# Nanobody variants against ubiquitin-conjugating enzyme E2 C

Target, ubiquitin-conjugating enzyme E2 C: MASQNRDPAAASVAAARKGAEPSGGAARGPVGKRLQQELMTLMMSGDKGISAFPESDNLFKWVGTIHGAAGTVYEDLRYKLSLEFPSGYPYNAPTVKFLTPCYHPNVDTQGNICLDILKDKWSALYDVRTILLSIQSLLGEPNIDSPLNTHAAELWKNPTDAARRAAPGW

Starting nanobody, numbered sequentially along the chain: QLQLVESGGGLVQAGGSLRLSCTASGSTYIMGWFRQGPGKEREFVASILVRDGSTYYADSVKGRFTISRDNAKNTLYLQMNSLKSEDTAVYYCAALSYDSGGRVQEHWGKGTRVTVSS

Structure prediction before any mutation:
């Protein structure tokens, strides 16, 4: 074992353990280094109401947490989300879903989120922090004209009804 | 609870070298070094994933600092070479661990002071 990432023998050992595991090669590659950078940034960050950490010891799958913004119907609610990072990250968007049931015009019953930056408006300049802040903003500013949940979109016309529906049963 | 104990800080002349140590009392997922200079905000220095040894460095220390870990001793190291006065700070060891329920826990040491004299 002569050296780290610059050692072909170390890379050879990592290849022998491949599969679904977060291999040493994948964690040492550009995606893994980018995700380590983002994790350290979030640890230093003081952003109120958002956080995210790898699930267990898998750097390529995280659990995010969003508190609803003050002044919104979600203000006292906390939501967990899964973030799964593809091998093409950050050039490909991660897959982001609500794990906590979320009743919202732009969220379906499976936790899928209709948000343009997660699909056709994704940019490699975005990061986990941007994603979480954008979803937090979406909770209080839904797109009711193109809903995934039409009943929730109709209830947003009456904020009192929307607040009652937004309280998750956990 | 998991404890992180730093050592190795001290006074060193500019251009010199110093090696910091941090011993963890239990299993960790990622370990790293942060620092806080006089009148400054805390900043990231370096990190290492325990499982496979993958490392990441702040731009300000690349090529001068080396993070490493001795798995048998459960000890994190920071080898600091070509020290500058700007490296004067309290250096903190930090770690993430997972409890039996899979919940992440953030841990910080009390710090070790490094002073670089010109």

All structures and binding effects described here were computed, and none was measured.

## 1. Y29->E

Compared with the starting design, Y29->E was predicted to reduce affinity sharply. Binder Y29 had rested against target loop residues P54 and D57 and hydrogen-bonded to the backbone of L59. The variant could not be placed reliably on the target. Losing the ring and bringing a negative charge near target D57 may both have contributed. The starting sequence remained the working design.

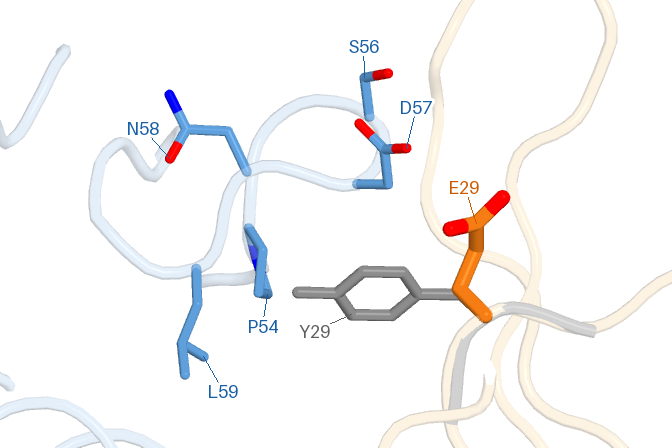
Y29->E laid onto the earlier pose, with the old side chain gray, the new one orange and target residues, including P54, D57 and L59, blue. Here and below, any dashes link polar atoms that lie close in one sampled model; the discussion ignores those that don't recur across predictions.

## 2. L49->Y

Swapped into the working design, L49->Y impaired predicted binding. Binder L49 had lain against Q36 on a target helix, whereas the tyrosine variant had no dependable binding orientation. The larger ring may have fitted poorly in the space that leucine occupied, and L49 was kept.

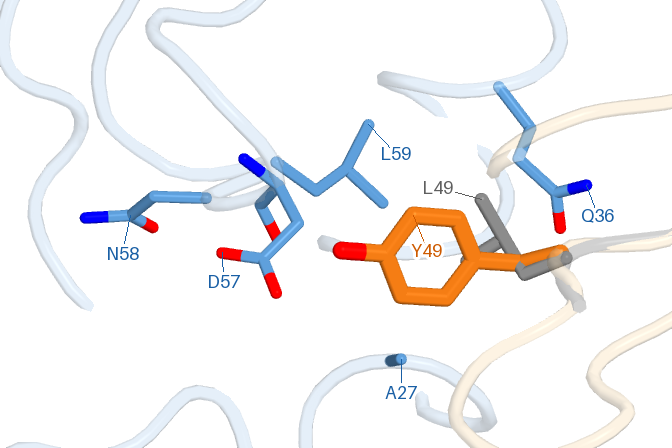
L49->Y superimposed on the earlier pose, near target A27, Q36 and D57.

## 3. E106->V

Modelled binding improved after E106->V. The binder's glutamate had contacted target M43, while valine reached both M43 and the strand residue F53. Elsewhere, binder Y56 gained a contact with target K33, and binder F44 lost one with target M44. A compact nonpolar side chain probably suited the methionine and phenylalanine surface better than a carboxylate, which is costly to shield from water. V106 entered the working design.

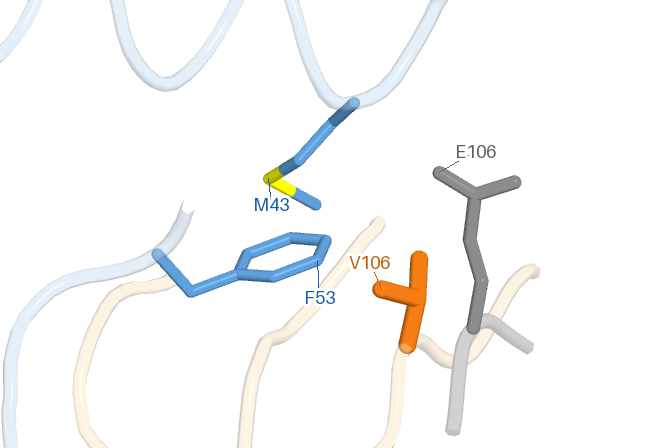
E106->V beside target M43 and F53.

## 4. V104->P

According to the model, V104->P probably raised affinity. Both valine and proline at this binder position lay against target F53, so the contacts did not explain the gain. Proline restricts backbone motion and may have steadied the binder loop while preserving a nonpolar contact. The mutation was carried forward with V106.

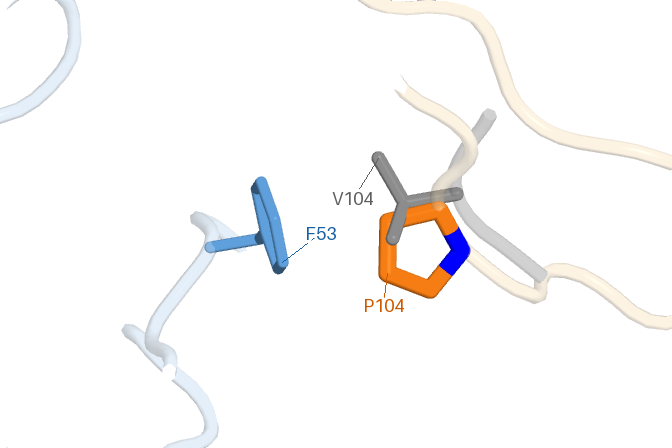
V104->P next to target F53.

## 5. S47->Y

For S47->Y, the predicted verdict was a large loss. Binder S47 had hydrogen-bonded to target Q36, including through a backbone interaction, and sat against M40 on the same helix. No trustworthy bound arrangement emerged with tyrosine. Its ring was probably too bulky for such a close approach to the helix, and serine was retained.

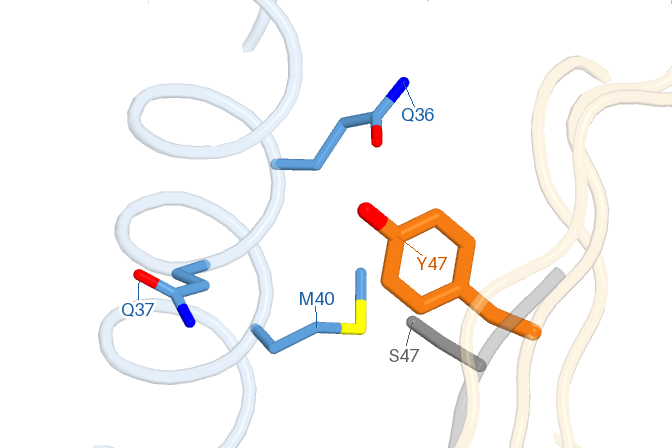
S47->Y with target Q36, Q37 and M40.

## 6. L96->F

L96->F made for a much worse binder in the predictions. Binder L96 had fitted against a hydrophobic patch formed by target L39, M43 and F53. Phenylalanine kept F53 and reached target P54 but lost both helix residues. The rigid, flat ring apparently could not bridge helix and strand as the branched leucine had, so the mutation was dropped.

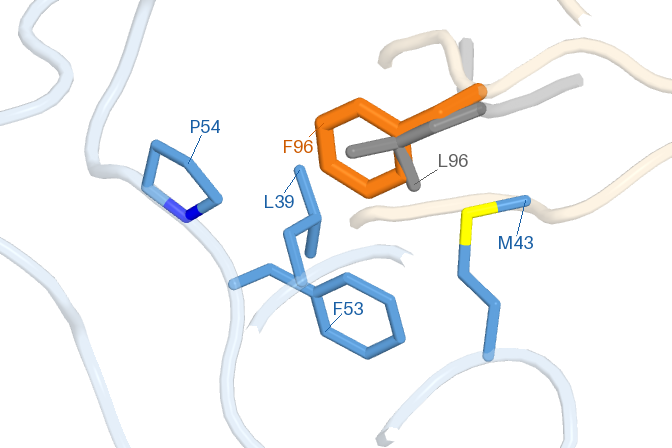
L96->F among target L39, M43, F53 and P54.

## 7. S47->L

Relative to the working design, S47->L was predicted to weaken affinity greatly. Leucine lacked the hydroxyl with which binder S47 had bonded to target Q36, and it added bulk beside target M40. The variant's placement was uncertain. Together with the tyrosine result, this suggested a need for a small residue, although size and hydrogen bonding were not tested separately. S47 again stayed.

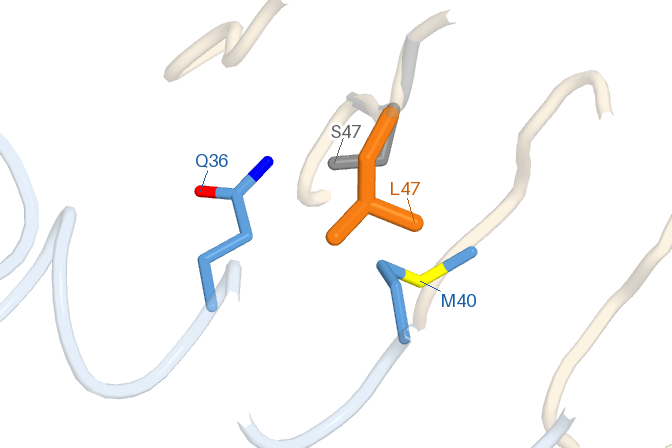
S47->L laid onto the earlier pose beside target Q36 and M40.

## 8. Y98->V

Introducing Y98->V severely impaired modelled binding. Binder Y98 had hydrogen-bonded to the backbone of target P54 and leaned against S56 in the adjoining target loop. The valine variant yielded no reliable complex. Being short and without a hydroxyl, valine probably could neither span the gap nor replace the bond. The working design kept tyrosine.

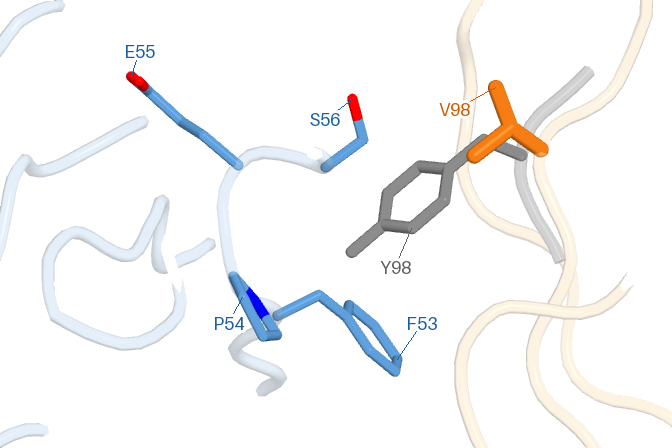
Y98->V overlaid on the earlier pose, with target F53, P54, E55 and S56.

## 9. Y56->H

Predicted binding remained comparable after Y56->H. Binder Y56 had touched target K33, Q36 and Q37 and hydrogen-bonded to Q37. Histidine still lay against both glutamines but lost the lysine contact and the hydrogen bond. A smaller polar ring therefore seemed sufficient on this part of the helix. With no clear advantage, the mutation was not adopted.

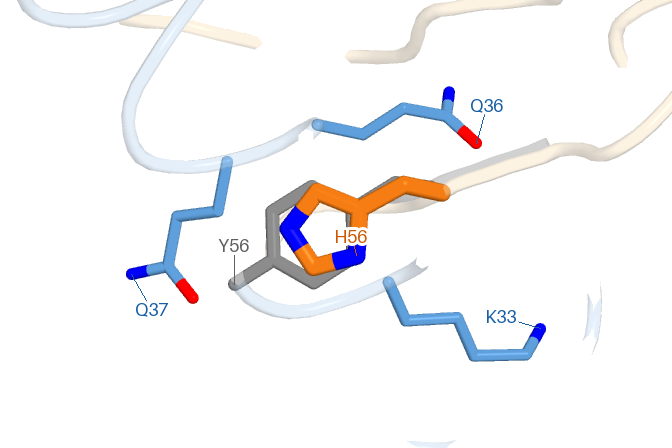
Y56->H alongside target K33, Q36 and Q37.

## 10. T55->I

The computed verdict on T55->I was neutral. Threonine and isoleucine at this binder position both made a backbone hydrogen bond with target K33. That interaction did not require the threonine hydroxyl, which probably explained why a nonpolar replacement was tolerated. T55 remained in the working design.

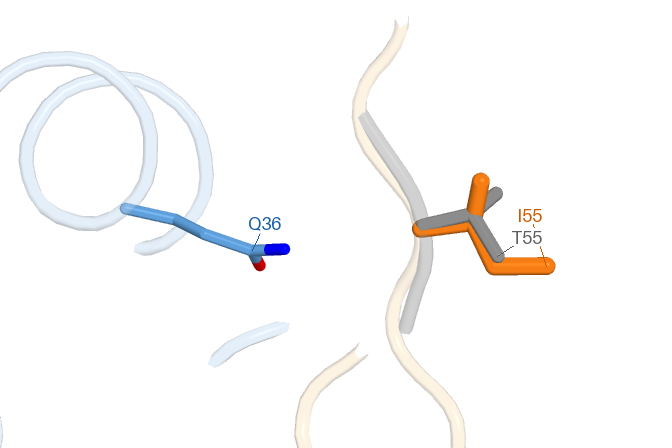
T55->I near target Q36, with the old binder laid onto the new pose.

## 11. L96->W

L96->W gave a far poorer predicted binder. Where binder L96 had engaged target L39, M43 and F53 together, tryptophan left the binding geometry unresolved. As with phenylalanine, a larger aromatic side chain appeared ill matched to this patch, suggesting that shape mattered as well as hydrophobicity. Leucine was retained.

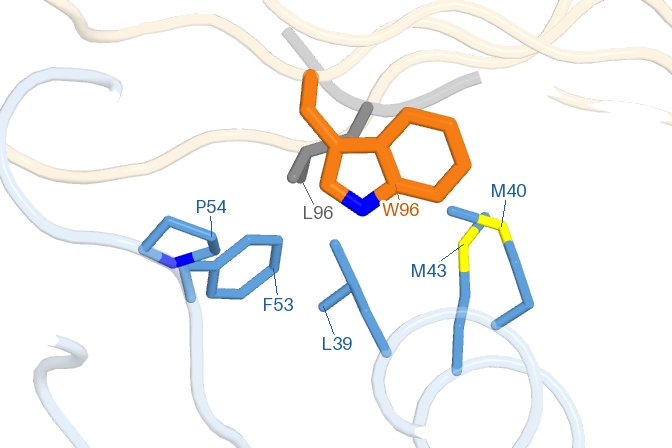
L96->W amid target L39, M40, M43 and F53.

## 12. Y29->F

By the model's estimate, Y29->F probably increased affinity. In the working design at this stage, binder Y29 contacted only target P54 and no longer showed its initial hydrogen bond to L59. Phenylalanine lay against target P54, D57 and L59, and binder Y98 gained a contact with target E55. Removing a hydroxyl that had no partner on the target may have let the ring settle closer to the loop. Given the loss with glutamate, the ring seemed to be the useful feature. F29 joined P104 and V106 in the working design.

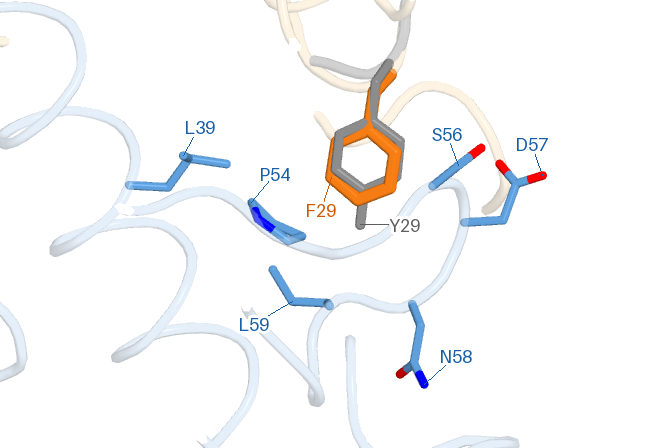
Y29->F with target residues including P54, D57 and L59.

## 13. P104->R

Compared with the working design, P104->R was predicted to lower affinity substantially. Binder P104 had contacted only target F53. Arginine kept that contact, extended to target E55 and S56, and hydrogen-bonded to the backbones of target P54 and S56. However, binder Y98 lost its bond to P54 and its contact with E55, and binder S54 lost a backbone hydrogen bond with target Q36. Arginine may have competed with Y98 for the same stretch of target while also giving up proline's rigidity. Proline stayed.

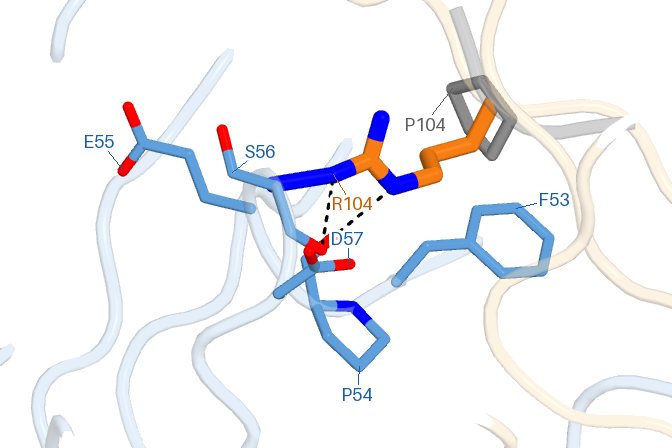
P104->R beside target F53, P54, E55 and S56.

## 14. I30->M

Placed in the working design, I30->M weakened computed binding. Binder I30 had nestled against Q36, L39 and M40 on the target helix, whereas methionine kept only L39 and M40. The backbone hydrogen bond between binder S54 and target Q36 also disappeared, as did the contact between binder W108 and target M44. Branched isoleucine may have seated the helix more firmly than flexible methionine, and it was retained.

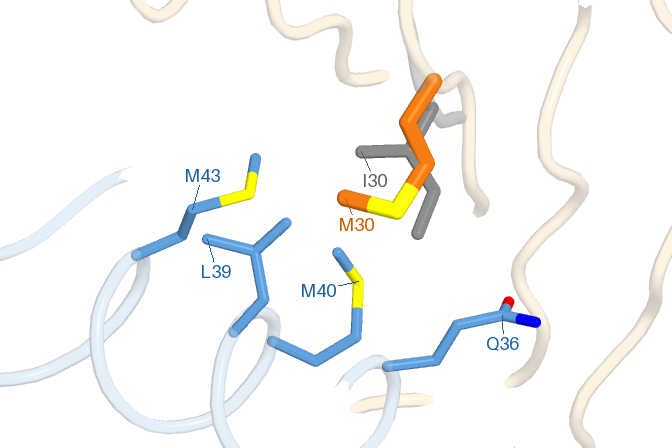
I30->M facing target Q36, L39, M40 and M43.

## 15. V106->S

Modelled binding deteriorated after V106->S. Binder V106 had sat closely against target M43 and F53, but serine only grazed them. Binder R51 gained a contact with target D57, while binder Y98 lost its contact with target E55. Valine had now outperformed both a charged and a small polar residue, consistent with a preference for nonpolar bulk here. The mutation was not kept.

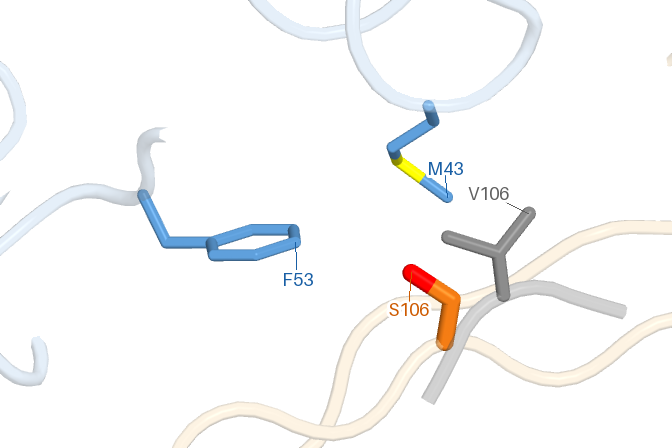
V106->S next to target M43 and F53.

## Final design

The best design combined Y29->F, V104->P and E106->V. It was predicted to bind far better than the starting nanobody, and its interface was modelled with confidence.

Final sequence: QLQLVESGGGLVQAGGSLRLSCTASGSTFIMGWFRQGPGKEREFVASILVRDGSTYYADSVKGRFTISRDNAKNTLYLQMNSLKSEDTAVYYCAALSYDSGGRPQVHWGKGTRVTVSS

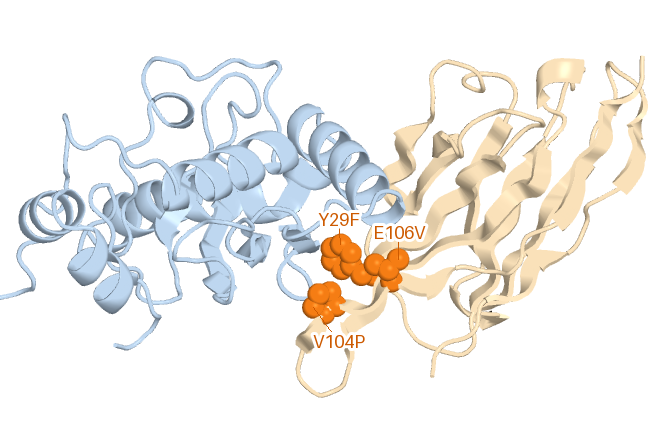
The whole final complex, with the target pale blue, the binder pale orange and the side chains from Y29->F, V104->P and E106->V as orange spheres.

## What the predictions favored

The predictions favored moderately sized nonpolar side chains against the target surface formed by L39, M40, M43 and F53. On the binder, these were isoleucine at 30, leucine at 96, proline at 104 and valine at 106. Aromatic residues were preferred along the target stretch from P54 to L59, with phenylalanine at binder position 29 and a hydrogen-bonding tyrosine at 98. Close to target Q36, the favored binder residues were a small, polar serine at 47 and leucine at 49. Binder positions 55 and 56 were more permissive, accepting isoleucine and histidine, respectively, with little predicted change.

The predictions disfavored added bulk at binder positions 47, 49 and 96, replacement of the rings at 29 and 98 by glutamate and valine, respectively, methionine at 30, and polar or charged residues at 106. They also disfavored arginine at 104, whose new contacts appeared to come at the expense of those already made by binder Y98.